Substitutions in a minibinder against a PhoU domain-containing protein

Target, a PhoU domain-containing protein from a Synergistaceae bacterium: MNGVGDIERIGDHAQNLIELYDYKRENGVVFSPLARGEFEDMFRTVERAVCLSLESFAEEDPAKAHEVIDVLEEEIDSKEQSMRKSHIERLNHGECNPQSGVIFIDILSNMERIGDHAHNFAFIALDIAKLHA

Starting binder, 65 residues: MKEALEARKEVQRALFLLWRHDLRLAAEIGEIDEDEVERRERRRRRSDRETRRRLRDWFEAAARR

A model of the two together, with the target as the first chain:
């Protein structure tokens, strides 16, 4: 088992996020203050998951791997579900510009995927730490 | 290993760009002032530099094992 595929996928999703940023900027897509706060929390959590998964691998540190696996992945999953529900409610009440809604979901999906791959990488790091223990 | 650090840099860059775009738009519509935008951007850049340096140091140490 190796994590090269997971690292490649994280890079792919990061590139998708850059393309979504370009589209958002070029078309003046604006998220509501609530959505912006939700993304800031999600950005922080996803970035931490990626960083800790890499640290756990470099240090062969089971505690950091477990934080990604047991805490951060569940937080990302929970935030993703909550944000989708809030988004659907905004659509149902006519409170969402359709262009903003498409970009919202696309950004959210890519971030969740980055979290998935960070989680998989942390499992690899944990396995390696156990083998060398 | 090099690929992992590059992927992490790409994630950080993408997230920074998205975050900064929203922050600057909030200032344009008057939700926050431009001084607050500048303070938040400086704080974020400092934090990002520290994280990047820490990861580089960790991977360099692992490579010397």
């Amino acid at each position: 088992m190796n994590g090269v595929g997971d690292i490649e996928r994280i890079g792919d999703h990061a590139q998708n996020l850059i393309e979504l940023y370009d589209y958002k900027r070029e078309n003046g897509v604006v998220f509501s203050p609530l959505a912006r706060g939700e993304f800031e929390d999600m950005f922080r959590t996803v970035e931490r998951a990626v960083c800790l998964s890499l640290e756990s691998f470099a240090e062969e540190d089971p505690a950091k791997a477990h934080e990604v696996i047991d805490v951060l992945e569940e937080e990302i999953d929970s935030k993703e579900q909550s944000m989708r529900k809030s988004h659907i409610e905004r659509l149902n009440h006519g409170e969402c510009n359709p262009q903003s809604g498409v970009i919202f979901i696309d950004i959210l999906s890519n971030m969740e995927r980055i979290g998935d791959h960070a989680h998989n990488f942390a499992f690899i790091a944990l396995d390696i730490a156990k083998l060398h223990a | 290993m090099k690929e992992a650090l590059e992927a992490r840099k790409e994630v950080q860059r993408a997230l920074f760009l998205l975050w900064r775009h929203d922050l600057r738009l909030a200032a344009e519509i008057g939700e926050i002032d431009e001084d607050e935008v500048e303070r938040r951007e400086r704080r974020r850049r400092r934090s990002d530099r520290e994280t990047r340096r820490r990861l580089r140091d960790w991977f360099e140490a692992a490579a010397r094992r």

The target site is mostly helical, with nonpolar residues such as I7, I18, F43, L54 and F57 among charged ones such as K24, R36, E47 and E55. The binder has two helices and starts without a reliable modelled position on the target. All structures and binding effects here are computed rather than measured, so they may be mistaken. Each design is built on the best design so far and compared with it, and positions in the questions belong to the binder.

1. What happens with R to T at position 20 in the first helix, and R to L at 44 and L to V at 55 in the second? Prediction: Affinity is lower. The substitutions remove two positive charges and shorten a nonpolar side chain. Neither version has a dependable pose, so contacts cannot explain the loss.

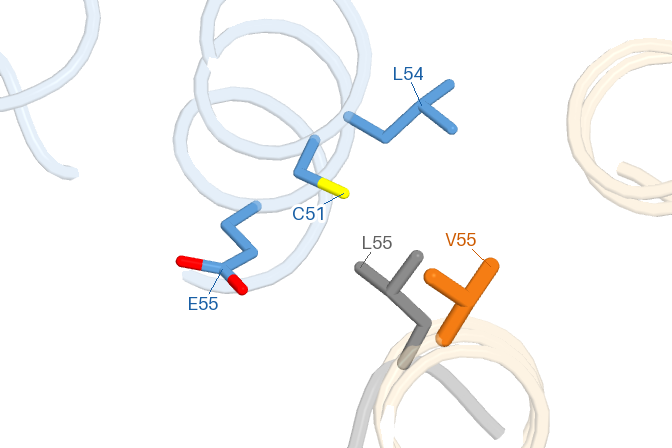
L to V at binder position 55 with target C51, L54 and E55; in close-ups the old side chain is gray, the new one orange and target residues blue. Each close-up shows one of several predicted models, with close polar atoms joined by dashes; the text counts only contacts that most of the models share.

2. How does the binder fare with F to K at position 59, A to L at 62 and R to L at 65? Prediction: Its affinity is lower. These changes near the C-terminus trade an aromatic ring for a charge and add two leucines. The binder's placement stays uncertain, and the cause is unknown.

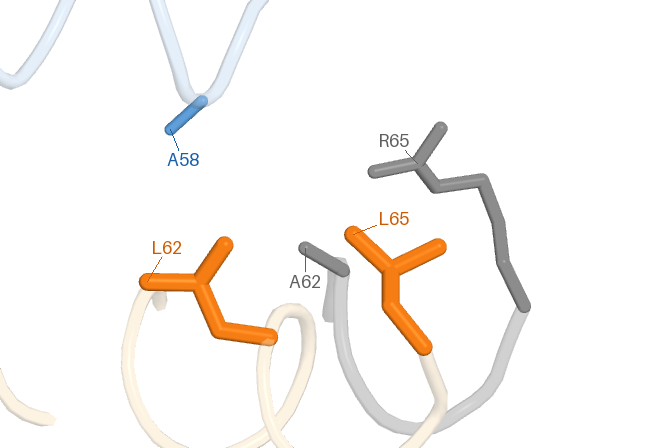
R to L at position 65 and A to L at 62 with target A58, the old binder overlaid on the new pose.

3. What follows from E to F at position 3, L to K at 15 and L to N at 55? Prediction: Lower affinity follows. Each helix exchanges a leucine for a polar residue, while a ring replaces an acid near the N-terminus. There are no trustworthy contacts to show which change matters.

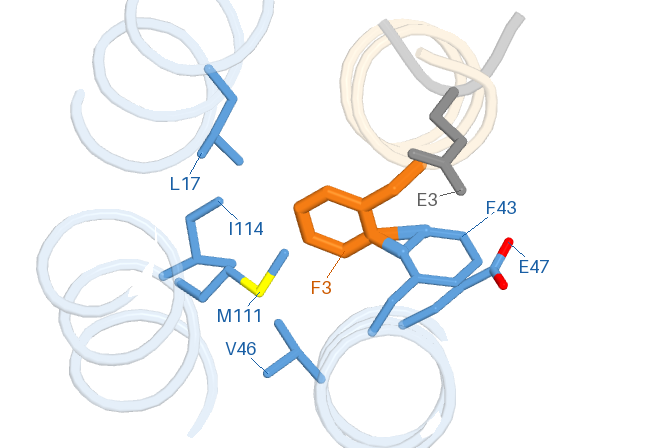
E to F at position 3 with target residues including F43, E47 and M111, the old binder overlaid on the new pose.

4. What is the effect of D to Y at position 22 with W to H at 58? Prediction: The pair gives lower affinity. The first helix loses a negative charge, and the second gets a smaller, more polar ring. The pose remains unresolved, and either substitution could be responsible.

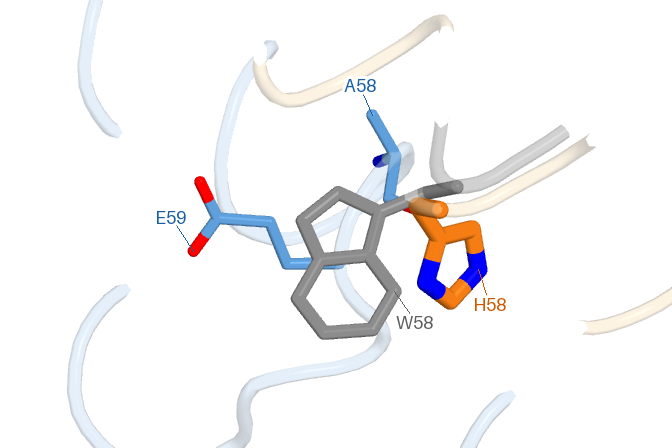
W to H at position 58 with target A58 and E59, the old binder overlaid on the new pose.

5. How do E to G at position 10, R to S at 13 and L to F at 55 compare? Prediction: Affinity comes out lower. Glycine and serine generally support a helix less well than the residues they replace, which might weaken the first helix. With no settled pose, this is only a possibility.

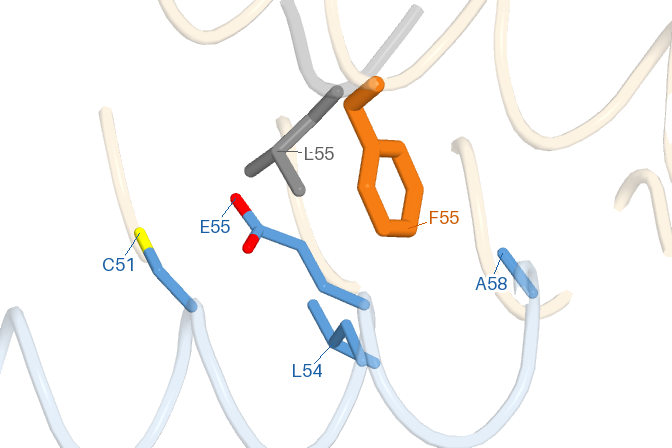
L to F at position 55 with target C51, L54, E55 and A58.

6. What about E to K at position 3 and L to D at 17? Prediction: This design has lower affinity. Within the first helix, one charge is reversed and a nonpolar side chain becomes acidic. Neither model is reliable enough to tie the loss to a target residue.

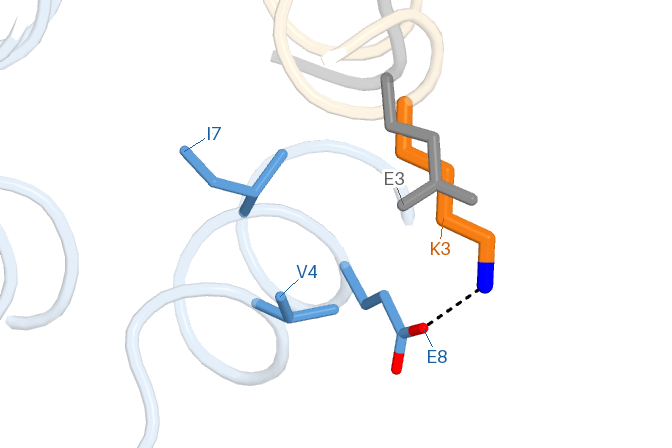
E to K at position 3 with target V4, I7 and E8.

7. What results from D to G at position 22, L to F at 25 and A to S at 62? Prediction: Affinity is about unchanged. An acid disappears, a ring is added and a small side chain gains a hydroxyl, but the binder still finds no definite pose. The effects could be small or could cancel. These substitutions are not kept.

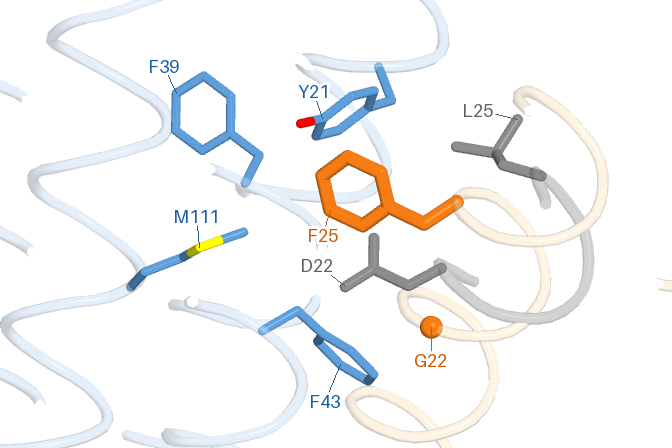
L to F at position 25 and D to G at 22 with target Y21, F39, F43 and M111, the old binder overlaid on the new pose.

8. What do E to T at position 31 and F to Y at 59 do? Prediction: They leave affinity lower. The loop between the helices loses an acid, and a ring in the second helix gains a hydroxyl. Contacts are too uncertain to supply a reason.

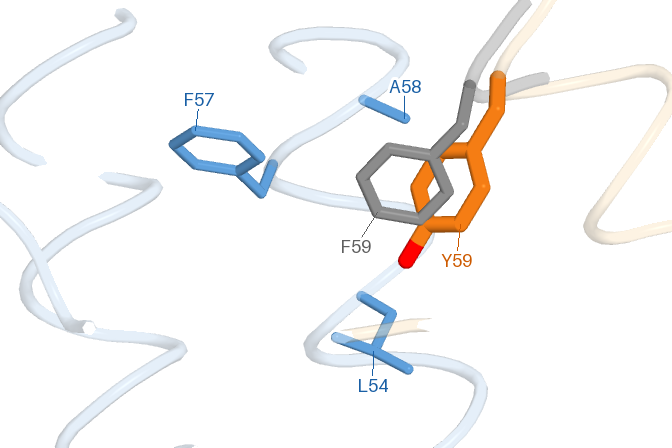
F to Y at position 59 with target L54, F57 and A58.

9. What does D to W at position 22 do alone? Prediction: Affinity is lower. Tryptophan, like tyrosine in design 4, puts a bulky ring in place of a small acid, whereas glycine was part of a neutral combination. Bulk may be unwelcome here, though no firm pose supports that inference. The starting binder remains the best design so far.

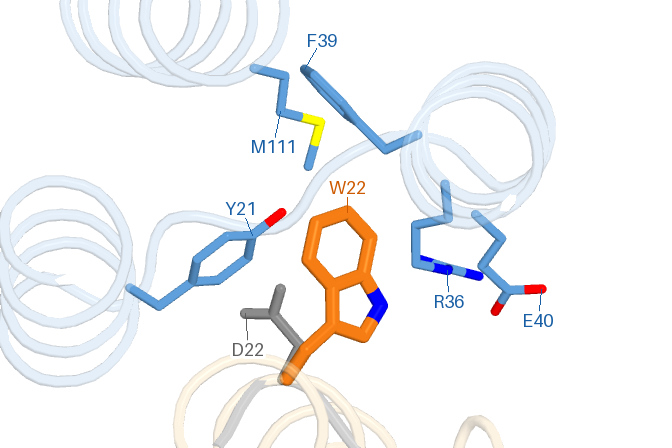
D to W at position 22 with target residues including Y21, R36 and E40, the old binder overlaid on the new pose.

10. What does E to L at position 10 do alone? Prediction: Affinity is higher. The binder now has a credible pose, with L10 in its first helix lying against target G11, A14, Q15 and I18. The small G11 and A14 plausibly leave room for leucine to cover nonpolar surface, where burying glutamate would be costly. Glycine in design 5 also removed the charge but offered no side chain for packing. L10 is carried forward.

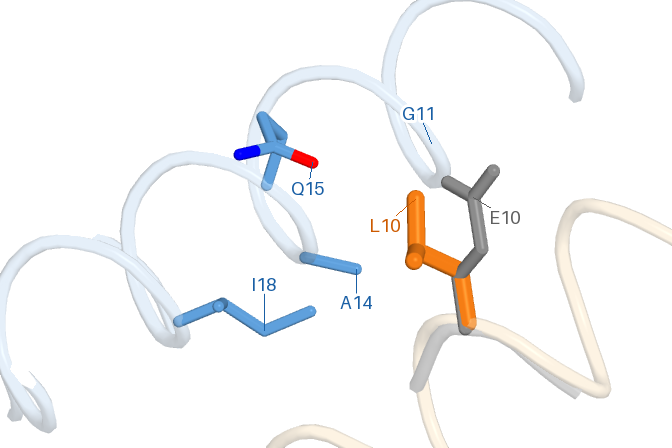
E to L at position 10 with target G11, A14, Q15 and I18.

11. What comes of Q to K at position 12, A to F at 14 and L to V at 15? Prediction: Affinity is far lower. The pose becomes unreliable. Previously, binder Q12 grazed target E47, binder A14 sat against target L17 and I18, and binder L15 met target F43 and E47. Phenylalanine may crowd a close fit and valine may leave a gap, but these effects are not separated.

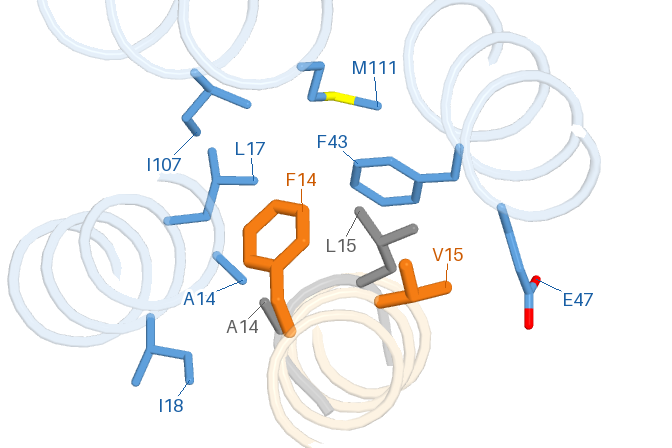
A to F at position 14 and L to V at 15 with target residues including L17, I18, F43 and E47.

12. How does the design respond to A to E at position 4 and T to I at 51? Prediction: Much lower affinity results. Binder A4 had rested on target I7, while T51 in the second helix only brushed target C51. No stable placement remains. A larger, charged residue beside I7 is a plausible cause, though I51 may contribute.

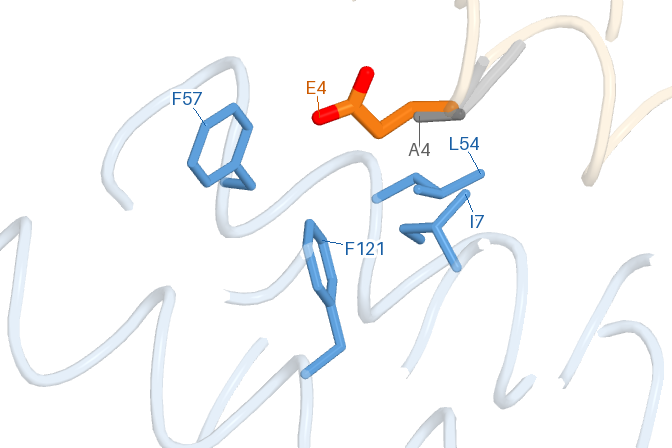
A to E at position 4 with target I7, L54, F57 and F121.

13. What happens with A to V at position 4 and L to K at 17? Prediction: Affinity is far lower. The contacts of binder A4 with target I7 and binder L17 with target Y21 give way to an uncertain pose. Valine adds branching close to the backbone, and lysine puts a charge where leucine covered an aromatic ring. Either could disturb the fit.

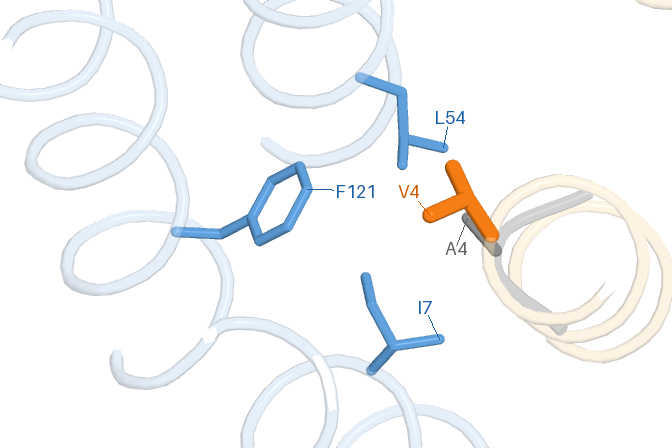
A to V at position 4 with target I7, L54 and F121.

14. What is the effect of A to I at position 4 by itself? Prediction: Affinity is much lower. This single substitution is enough to lose the defined pose, although isoleucine is chemically suited to target I7. Glutamate, valine and isoleucine are all larger than alanine, so limited room is an explanation that fits all three designs.

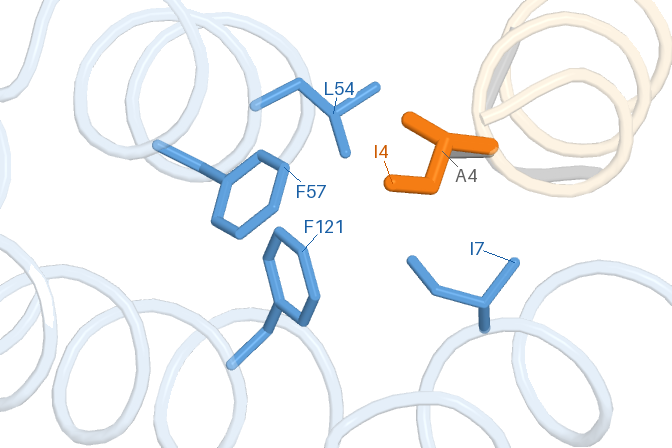
A to I at position 4 with target I7, L54, F57 and F121.

15. What follows from V to T at position 11, L to Y at 18 and L to D at 55? Prediction: The combination has far lower affinity. Before it, binder V11 touched target A14, binder L18 nestled among target L17, Y21, F43 and I107, and binder L55 lay against target L54 and E55. Afterwards the pose is undetermined. Each substitution adds polarity at a packing contact, and D55 might also repel target E55, so there are several possible causes.

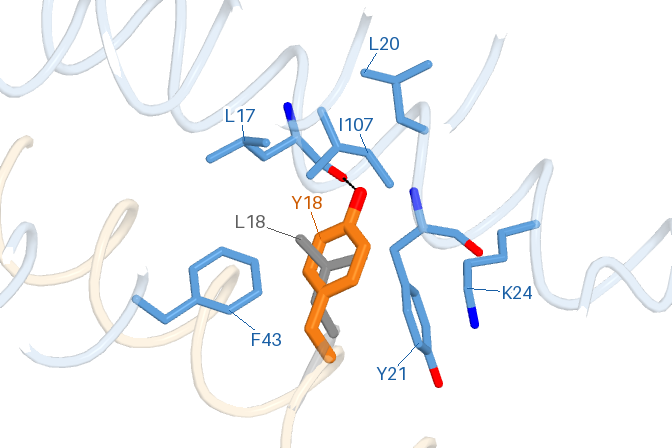
L to Y at position 18 with target residues including L17, Y21, F43 and I107.

16. How do W to Q at position 58 and A to L at 62 fare? Prediction: Affinity is far higher. Binder W58 had leaned on target A58 and E59, whereas Q58 meets target E55 and E59 and forms a hydrogen bond to E59. Binder A62 had no consistent contact, but L62 reaches target F57, and binder F59 now meets target L54.

An amide beside acids and a leucine beside a ring both make chemical sense, though neither is tested alone. L62 also appeared in design 2, with different partners and before L10, so its value may depend on context. Both substitutions are carried forward.

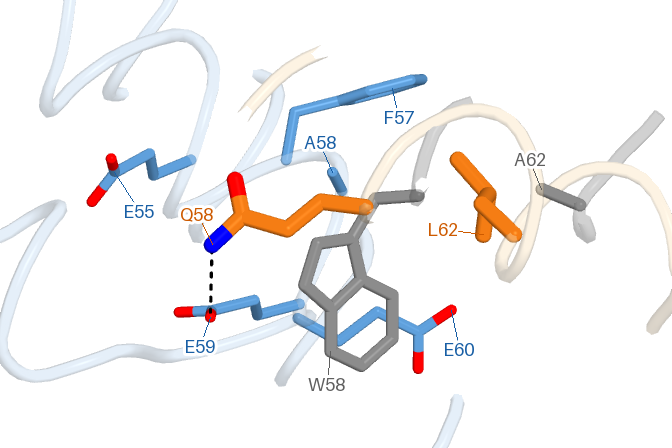
W to Q at position 58 and A to L at 62 with target residues including E55, F57 and E59.

17. What about M to R at position 1, L to K at 55 and L to K at 62? Prediction: Affinity ends up far lower. Binder M1 had contacted target F57 and F121, binder L55 target L54 and E55, and binder L62 target F57. With all three positively charged, the binder has no dependable placement. The lost nonpolar packing probably outweighs any attraction to nearby target acids.

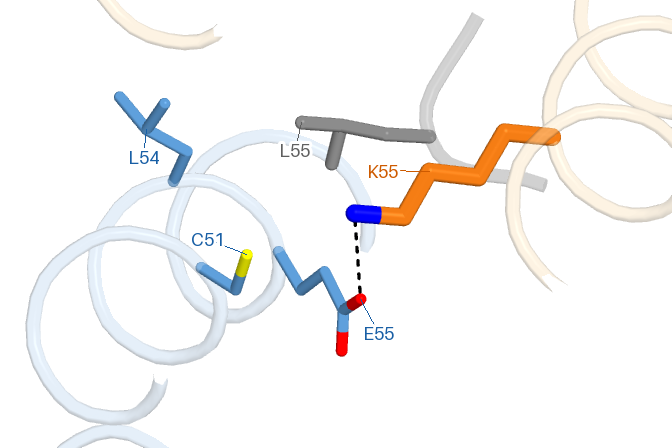
L to K at position 55 with target C51, L54 and E55.

18. What results from R to F at position 8, L to I at 15 and H to Q at 21? Prediction: The design has higher affinity. Binder R8 touched target V50 and L54, and F8 keeps these while extending to E47 and C51. Binder I15 retains leucine's contacts with target F43, E47 and M111. Binder Q21, like histidine, meets target Y21, K24 and R25 and hydrogen-bonds to K24.

Elsewhere, binder L17 gains contact with target I18, and binder L62 with target A58. A ring replacing a charge on a largely nonpolar patch is an attractive explanation, but the three substitutions share the result. All are kept.

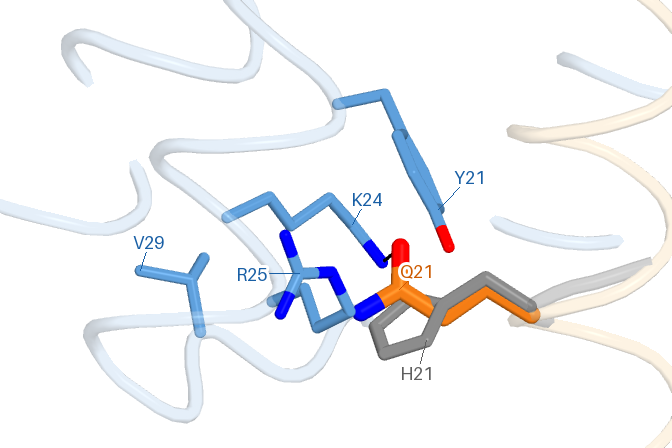
H to Q at position 21 with target Y21, K24, R25 and V29.

Design 18 is the best overall, with a confidently modelled interface and far higher predicted affinity than the start. It carries F8, L10, I15, Q21, Q58 and L62.

Final binder: MKEALEAFKLVQRAIFLLWRQDLRLAAEIGEIDEDEVERRERRRRRSDRETRRRLRDQFEALARR

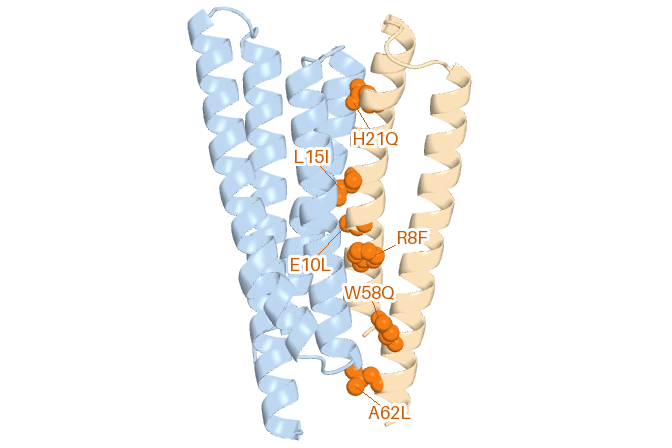
The final complex, with the target pale blue, the binder pale orange and side chains that differ from the start as orange spheres.

What does this target want from a binder? The predictions favor a nonpolar face on the first helix: L10 by target G11, A14 and I18, F8 by target V50 and L54, I15 by target F43 and M111, and L17 and L18 by target Y21. They favor keeping alanine at binder position 4, beside target I7, and probably at 14. On the second helix, they favor nonpolar L55, F59 and L62 over target L54, F57 and A58. Among the retained substitutions, only L10 is supported by a test on its own.

Polar partners complete the modelled interface. Binder Q21 and Q58 hydrogen-bond to target K24 and E59. Salt bridges join binder D22 to target K24, E31 to R36, R44 to E47, R54 to E55 and R65 to E60. Binder D48 remains close to the like-charged target E47, and no design tests changing it.

The predictions argue against enlarging position 4 and, less firmly, against bulky rings at 14 or 22 and added charge or polarity at packing positions such as 17, 18, 55 and 62.